The target is an immunity protein 35 domain-containing protein from Lysobacter, and the sequence used here may represent a single domain of it. The site is a surface built from helical segments, a strand and neighbouring loops, where hydrophobic side chains lie among small and polar residues. The binder is an antibody Fv with a heavy chain (HC) and a light chain (LC).

Target sequence: MAAIDFEAARHLAQTRIASHAHLGQDEFVLVPEHTRETARGWVFFYNSREFVETGNASAMLAGNGPILVERDGTVIDLPTHCDWEEAIRTP

Starting Fv: VH: EVQLVQSGAEVKKPGSSVKVSCKASGYTFTKRNLHWVRQAPGQGLEWIGEINPKKGETNYNQKFKDRATLTVDKSTSTAYMELSSLRSEDTAVYYCARLEIHLALPAGFGIWGQGTLVTVSS VL: DIQMTQSPSSVSASVGDRVTITCKASQGIRKFLAWYQQKPGKSPKLLIYAANHRASGVPSRFSDSGSGTDFTLTISSLQPEDFATYFCQQVLSLPFTFGGGTKVEIK

Modelled complex:
């Protein structure tokens, strides 16, 4: 069975955003209840823990792109220069 | 169900201070920052600052940094904004508000208090 | 600070009219823009955020478009309850800043 389920995809996305946070002292977290499922897979949204949990505007990331996890487990950082819906339509 | 209820209108003299309260209900007070915004009569809106209710950490608009003090009382789920050295141009409606988050990004202020009119007159 | 310039300052319109309000940011804000409706004596009400998402309960006659610096709010068919003042806001960086407002009045 090549296709993964949502929980496996969420774990892969969590691992990817943890690697982004490794470069600094911030903690990054997913907002899993906002995840968008598409034909291609799941789009996960994340920001700093402080922003997501408290709305602390000084802690928010403004340049992050969402994480696409494809149904075969491929993890892609989506670009920030266009809307995520446009990004997933383009190979 | 989420509500922000503010204290009543105030009339103040120049040079005095005012302290406006904002009582939160319908959510866990310590889990969300509160923001303060003001609106002078017939004018636009101006962001004053924000406070983290759990830690007491604040961020201020530079314009208000030396005169504004944001605090909370966790036991009553109440936030406070104090503005000192009042001037006539501080006459405004003062709001507390909560920033909403959508797709892990800021969505704007979705919950507002009813506003508190502060009139500064000599 | 990012300045938000809003136009027009007022518009007179009739029920059923299409109304367009513009908001210009002094630097790129991507889609970090919110729109508010405010009626006299009331607090602002969030209408649209992220430059294209209507808040819960906001009718479909309200829409916006734009990205970067130039944004528009459109009311496709003005209703009696839409006579109000409208504000834009950038939510990209502190301090958060607002447009000067547009008052939509009955003709």
């Amino acid at each position: 069975m090549a296709a993964i389920d949502f929980e496996a995809a969420r774990h892969l996305a969590q691992t990817r955003i943890a690697s982004h946070a490794h470069l600094g002292q911030d903690e990054f977290v997913l907002v899993p209840e906002h995840t968008r499922e598409t034909a291609r897979g799941w789009v996960f949204f994340y920001n700093s823990r402080e922003f997501v949990e408290t709305g602390n505007a000084s802690a928010m990331l403004a340049g992050n792109g969402p994480i696409l996890v494809e149904r075969d487990g491929t993890v892609i950082d989506l670009p920030t220069h266009c809307d995520w819906e446009e990004a997933i339509r383009t190979p | 169900e989420v509500q922000l209820v503010q204290s009543g209108a105030e009339v103040k003299k120049p040079g005095s201070s005012v302290k406006v309260s904002c009582k939160a209900s319908g959510y866990t007070f310590t889990k969300r920052n509160l923001h303060w915004v003001r609106q002078a009569p017939g004018q636009g809106l101006e962001w004053i600052g924000e406070i983290n209710p759990k830690k007491g950490e604040t961020n201020y608009n530079q314009k208000f940094k030396d005169r504004a003090t944001l605090t909370v009382d966790k036991s009553t789920s109440t936030a406070y904004m104090e503005l000192s050295s009042l001037r006539s141009e501080d006459t405004a409606v003062y709001y507390c508000a909560r920033l909403e988050i959508h797709l892990a990004l800021p969505a704007g202020f979705g919950i507002w208090g009813q506003g508190t009119l502060v009139t500064v007159s000599s | 600070d990012i300045q938000m310039t809003q136009s027009p300052s007022s518009v007179s319109a009739s029920v059923g009219d299409r109304v367009t309000i513009t908001c210009k940011a002094s630097q790129g804000i991507r889609k970090f823009l919110a729109w508010y409706q405010q009626k006299p004596g009331k607090s602002p009400k969030l209408l649209i955020y992220a430059a294209n998402h209507r808040a819960s309960g906001v009718p479909s006659r309200f829409s916006d478009s734009g990205s970067g610096t130039d944004f528009t709010l459109t009311i496709s068919s003005l209703q009696p309850e839409d006579f109000a003042t409208y504000f834009c806001q950038q939510v990209l960086s502190l301090p958060f800043t607002f447009g000067g407002g547009t008052k939509v009045e009955i003709k």

All structures and binding outcomes described here are computer predictions, not measurements. Numbering runs sequentially along each chain and follows no antibody scheme. Binder residues are marked HC or LC, and residues without a chain label belong to the target. Each mutant is compared with the parent sequence, meaning the best design up to that point.

In the starting model, the third HC loop lies against the target's hydrophobic residues, including Phe45, Tyr46, Phe51 and Val52. The first and second HC loops form hydrogen bonds along the stretch from Thr54 to Ser58, and the LC meets Ala57, Ser58, Ala62 and Thr80.

The mutant carrying HC H102L and HC A104R comes out far behind in the prediction. In the parent sequence, HC His102 only grazes His34 and Arg36, whereas HC Ala104 sits against Val31, Phe45 and Tyr46 and makes a backbone hydrogen bond to Asn47. The mutant cannot be placed reliably on the target. A long, charged arginine probably fits badly where a methyl group sat, although the leucine may also contribute.

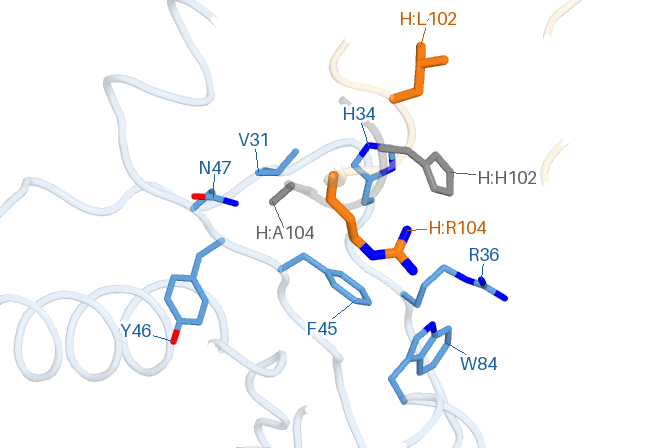
HC A104R and HC H102L near target Val31, His34, Arg36, Phe45, Tyr46 and Asn47, with old side chains in gray, new ones in orange and target residues in blue. The close-ups each come from a single predicted structure, whose polar contacts are dashed; only those that persist from model to model count as bonds in the text.

With HC L103G and LC F32Y, predicted binding is essentially unchanged, and the parent sequence is kept. HC Leu103 rests on His34 and Phe45 and has a backbone hydrogen bond to His34, while the glycine merely brushes Val31 and His34. LC Phe32 lies against Ala62, but the tyrosine makes only faint contact with Leu61 and Ala62. The contacts do not explain why these losses cost so little.

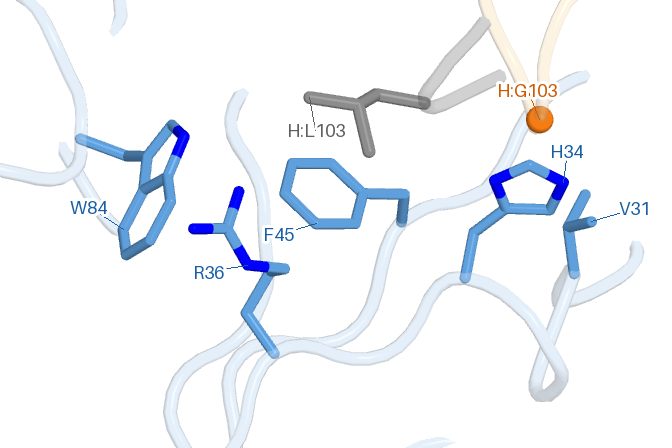
HC L103G beside target Val31, His34, Arg36 and Phe45.

Combining HC K31E with HC I101H gives a much poorer predicted binder. HC Lys31 is at the fringe of the interface near Glu53 and Thr54, and HC Ile101 presses against Phe51 and Val52. No dependable binding geometry emerges for the mutant. A polar imidazole may be a poor partner for those two hydrophobic side chains, and the new glutamate could also be repelled by Glu53.

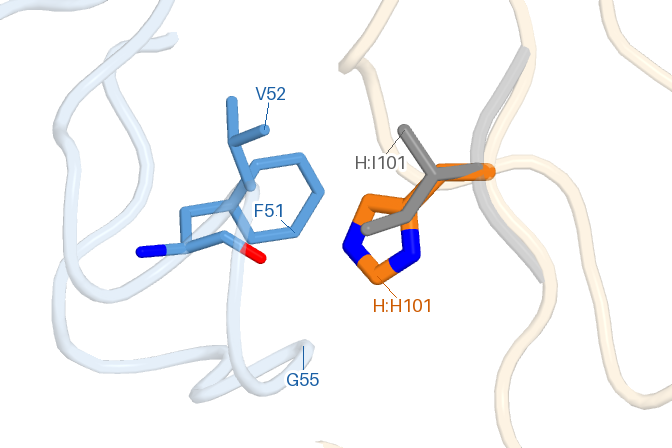
HC I101H, laid onto the parent's pose, with target Phe51, Val52 and Gly55.

The HC K31Y and LC L94W mutant is predicted to bind far more weakly. HC Lys31 has little contact to lose, but LC Leu94 fits against Ala57 and Ser58. Because these target residues are small, the binder probably approaches their backbone closely and leaves little room for an indole ring. This remains an inference, since the mutant's position is uncertain and neither edit is tested alone.

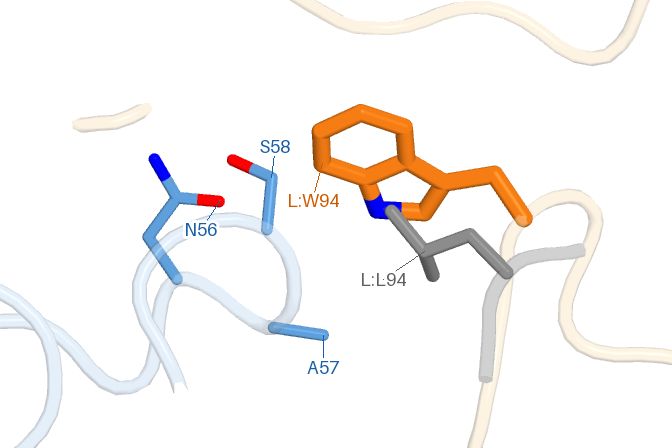
LC L94W next to target Asn56, Ala57 and Ser58.

HC N33Q together with HC I101V falls well behind the parent sequence in the prediction. HC Asn33 lies along Thr54, Gly55 and Asn56, and its backbone is hydrogen bonded to that of Thr54. Glutamine lengthens this side chain by one carbon, while valine removes one from the HC residue covering Phe51 and Val52. Both edits are chemically conservative, yet the model yields no trustworthy complex, which suggests that shape matters in this region.

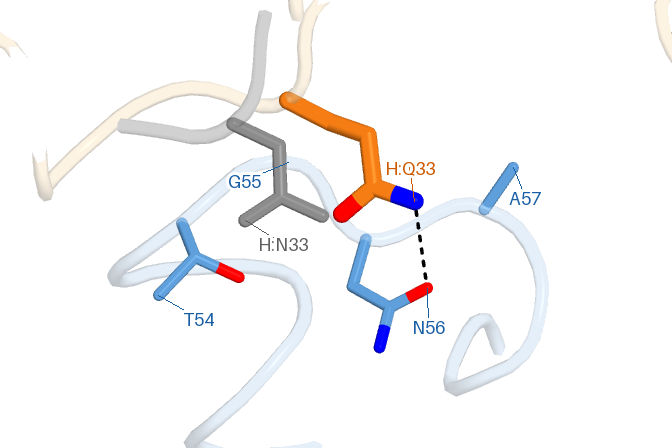
HC N33Q alongside target Thr54, Gly55, Asn56 and Ala57.

Introducing HC R32N and HC L105P makes the Fv a far poorer predicted binder. Both original residues touch the target only lightly, HC Arg32 at Glu53 and Thr54, and HC Leu105 at Asn47, Phe51, Leu61 and Asn64. Those contacts hardly account for so large a drop, and the mutant's own are undetermined. Proline may distort the loop between HC Ala104 and HC Pro106, and losing a positive charge near Glu53 may also matter.

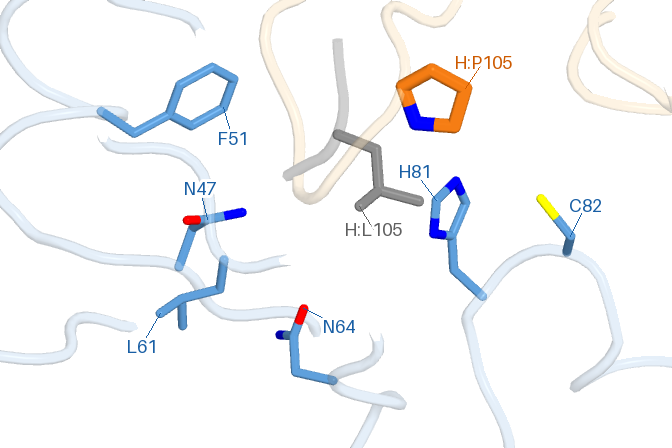
HC L105P among target Asn47, Phe51, Leu61 and Asn64.

When HC K31R is paired with HC N33Q, the mutant is predicted to bind much more weakly. Arginine preserves the charge of a peripheral lysine, whereas glutamine alters a residue in close contact with Thr54 through Asn56. There is no reliable structure to inspect. Glutamine is shared by two heavily disfavored mutants and is therefore the likelier cause, though each has a second edit.

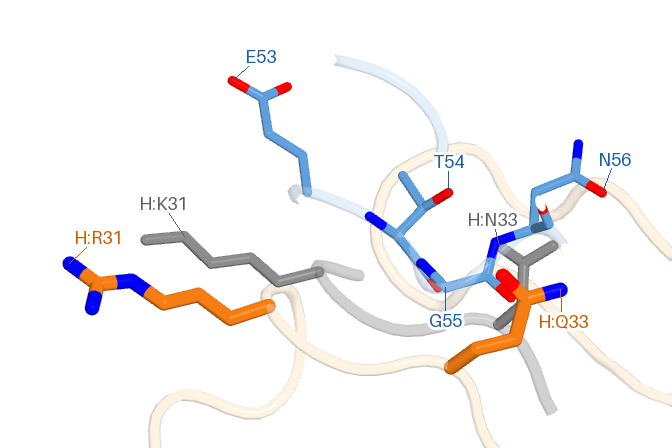
HC N33Q and HC K31R with target Glu53, Thr54, Gly55 and Asn56.

The mutant with HC L103Y and LC V91N comes out behind in the prediction. HC Leu103 contacts His34 and Phe45 in the parent sequence, and LC Val91 just reaches Met60. How the replacements sit is unresolved. Since glycine at HC position 103 appears in a neutral mutant, added bulk seems a more plausible problem than the loss of leucine, but a polar asparagine beside Met60 could equally be responsible.

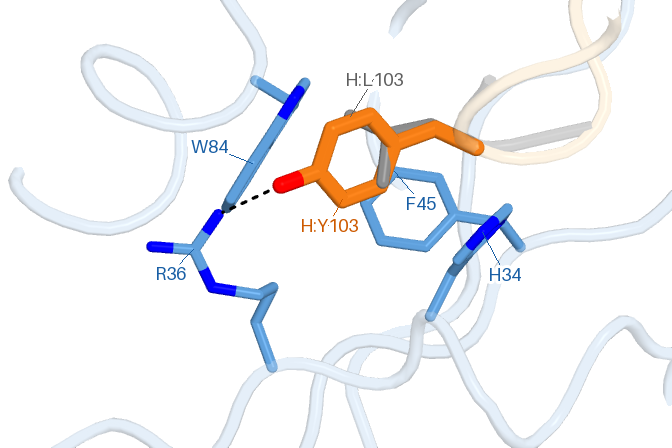
HC L103Y near target His34, Arg36, Phe45 and Trp84.

Two edits in the third LC loop, S93Y and F96I, produce a poorer predicted binder. LC Ser93 has only a glancing contact with Met60, while LC Phe96 helps LC Leu94 and HC Glu50 surround Ala57. The model does not settle on a placement for this mutant. Isoleucine may cover the alanine less well than a flat ring does, or the tyrosine may crowd the loop.

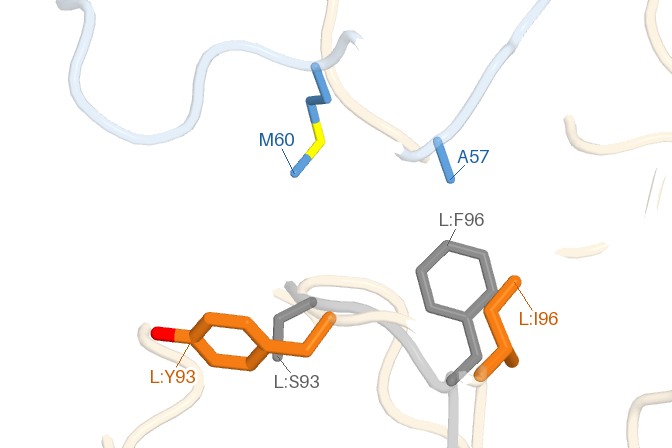
LC F96I and LC S93Y with target Ala57 and Met60.

For HC L99P with LC L94I, predicted binding is far weaker. HC Leu99 skims Phe51 and Gly55 from the base of the third HC loop, and LC Leu94 contacts Ala57 and Ser58. The new contacts cannot be assigned with confidence. Proline could redirect a loop that supplies much of the interface, and isoleucine, which branches closer to the backbone than leucine, could change the fit at Ala57.

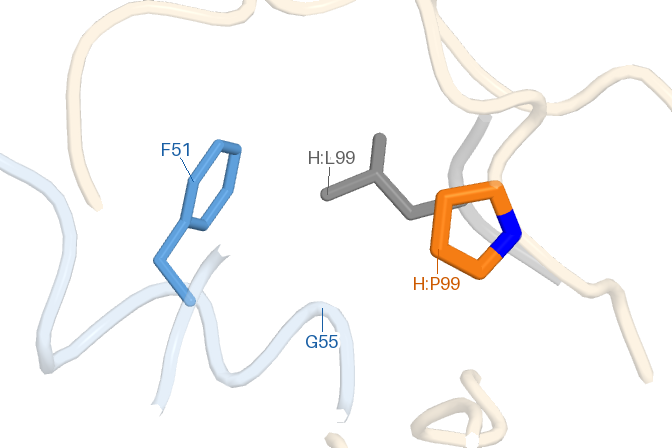
HC L99P, superimposed on the parent's pose, with target Phe51 and Gly55.

HC R32Y and HC H102W put the mutant a long way behind in the prediction. HC Arg32 is marginally in contact with Glu53 and Thr54, as is HC His102 with His34 and Arg36. The larger aromatic rings give no credible bound arrangement, and the sparse original contacts leave the reason unclear. Crowding is one possibility, and removal of the arginine's charge is another.

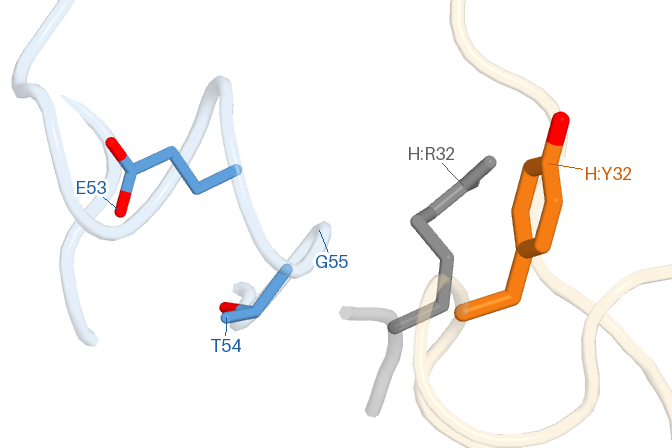
HC R32Y beside target Glu53, Thr54 and Gly55.

The HC I101N and LC F96D mutant is a much poorer predicted binder. The edits replace two nonpolar contacts, HC Ile101 on Phe51 and Val52, and LC Phe96 on Ala57. Amide and carboxylate groups are costly to remove from water unless they find polar partners, which these target side chains cannot offer. That penalty is a reasonable explanation, although the modelled complex is too uncertain to confirm it.

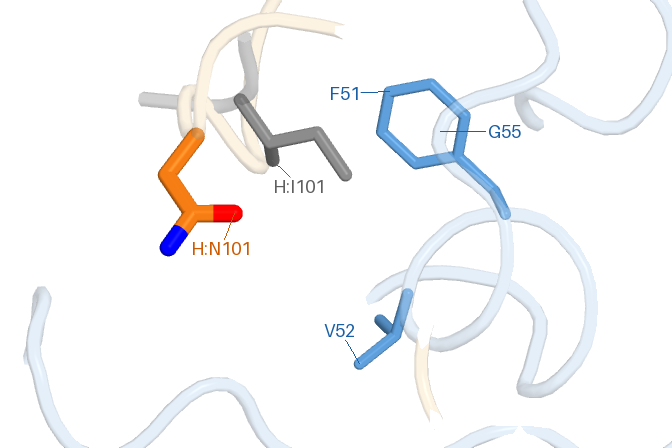
HC I101N facing target Phe51, Val52 and Gly55.

The HC L103G and LC L92Y mutant is predicted to bind more tightly, and it replaces the starting Fv as the parent sequence. LC Leu92 only grazes Met60 and Ala62, whereas the tyrosine lies against Ala62. The glycine again gives up the leucine's packing and backbone hydrogen bond for light contact with Val31 and His34. Elsewhere, HC Ile101 gains a contact with Gly55. Because HC L103G is neutral alongside LC F32Y, the ring over Ala62 is a plausible source of the gain, but a more flexible HC loop may also help.

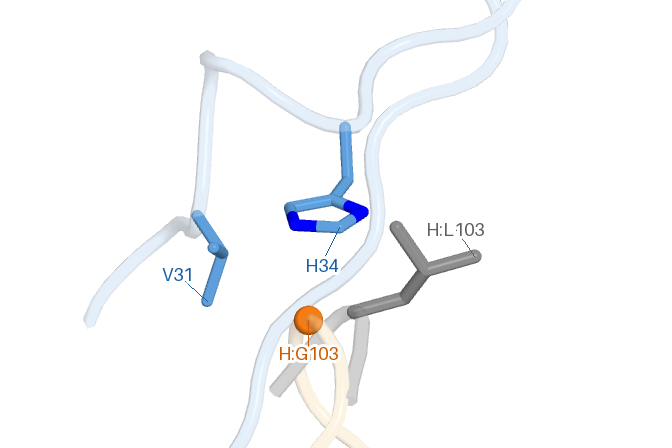
HC L103G, with the earlier binder laid onto the new pose, near target Val31 and His34.

On this parent sequence, HC N59S with HC I101E comes out far behind in the prediction. HC Asn59 now has only slight contact with Ser58, while HC Ile101 covers Phe51, Val52 and Gly55. The mutant has no well-defined position on the target, but a charge on this nonpolar patch is likely to be unfavorable. Histidine, valine, asparagine and glutamate at HC position 101 all accompany large losses, consistent with a need for both hydrophobicity and sufficient size.

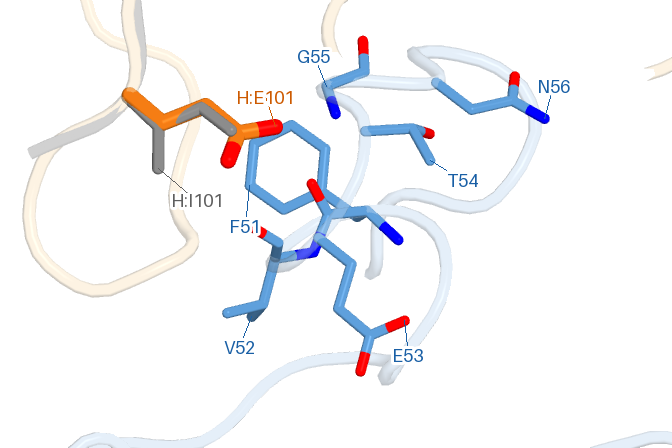
HC I101E, overlaid on the parent's pose, with target Phe51 through Asn56.

Adding HC N33W and LC V91L to the same parent sequence gives a better predicted binder, and both edits are kept. In the parent, HC Asn33 has its backbone hydrogen bond to Thr54 but packs only against Asn56. Tryptophan retains that bond, adds another to Thr54 and spreads across Thr54, Gly55 and Asn56. LC Leu91, like the valine, scarcely reaches Met60. Elsewhere, LC Phe32 gains contact with Met60, and HC Asn52 loses a hydrogen bond to target Glu50. A broad, rigid indole may cover this glycine-containing turn in a way that flexible glutamine cannot, although the effects of the two edits are not separated.

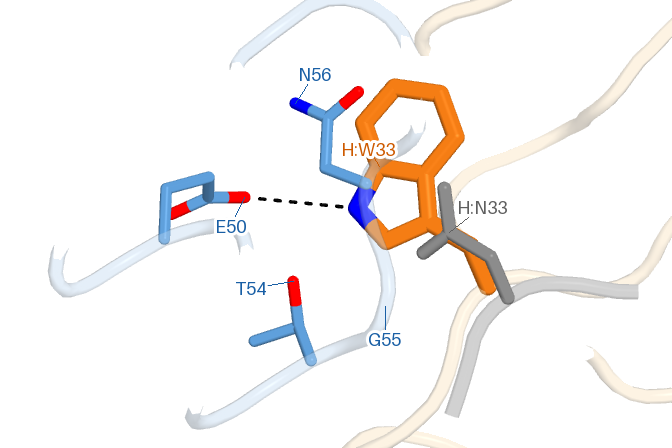
HC N33W with target Glu50, Thr54, Gly55 and Asn56.

The best design overall carries HC N33W, HC L103G, LC V91L and LC L92Y. It is predicted to bind much more tightly than the starting Fv, and its interface is modelled with moderate confidence.

Final Fv: VH: EVQLVQSGAEVKKPGSSVKVSCKASGYTFTKRWLHWVRQAPGQGLEWIGEINPKKGETNYNQKFKDRATLTVDKSTSTAYMELSSLRSEDTAVYYCARLEIHGALPAGFGIWGQGTLVTVSS VL: DIQMTQSPSSVSASVGDRVTITCKASQGIRKFLAWYQQKPGKSPKLLIYAANHRASGVPSRFSDSGSGTDFTLTISSLQPEDFATYFCQQLYSLPFTFGGGTKVEIK

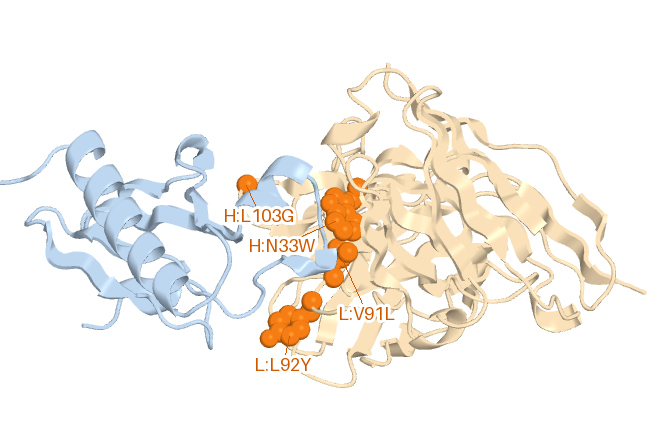
The whole final complex, with the target in pale blue, the binder in pale orange and the side chains that differ from the start as orange spheres.

The predictions favor a binder that covers the target's hydrophobic surface with a closely fitted third HC loop. This means isoleucine at HC position 101 against Phe51, Val52 and Gly55, a small HC Ala104 against Phe45 and Tyr46 with a backbone hydrogen bond to Asn47, and HC Pro106 against Phe51 and Met60. HC position 103 can do without a side chain. Aromatic rings appear to suit the small residues nearby, with HC Trp33 over Thr54 to Asn56, LC Phe32 and LC Tyr92 on Ala62, and LC Phe96 joining LC Leu94 around Ala57. Polar groups complete the final interface: HC Glu50 hydrogen bonds to the backbone of Ala57 and Ser58, HC Asn59 to Ser58, and LC Arg30 to the backbone of Ala62 and Asn64, while LC Lys31 forms a salt bridge with Asp83.

Because the edits come in pairs, guidance on any single position is an inference. Within that limit, the predictions disfavor polar or shorter residues at HC position 101, a large charged residue at HC position 104, glutamine at HC position 33, new prolines in the third HC loop, and replacement of HC Arg32, LC Leu94 or LC Phe96. They favor keeping the central nonpolar contacts intact while adding aromatic surface over the Thr54 turn and Ala62.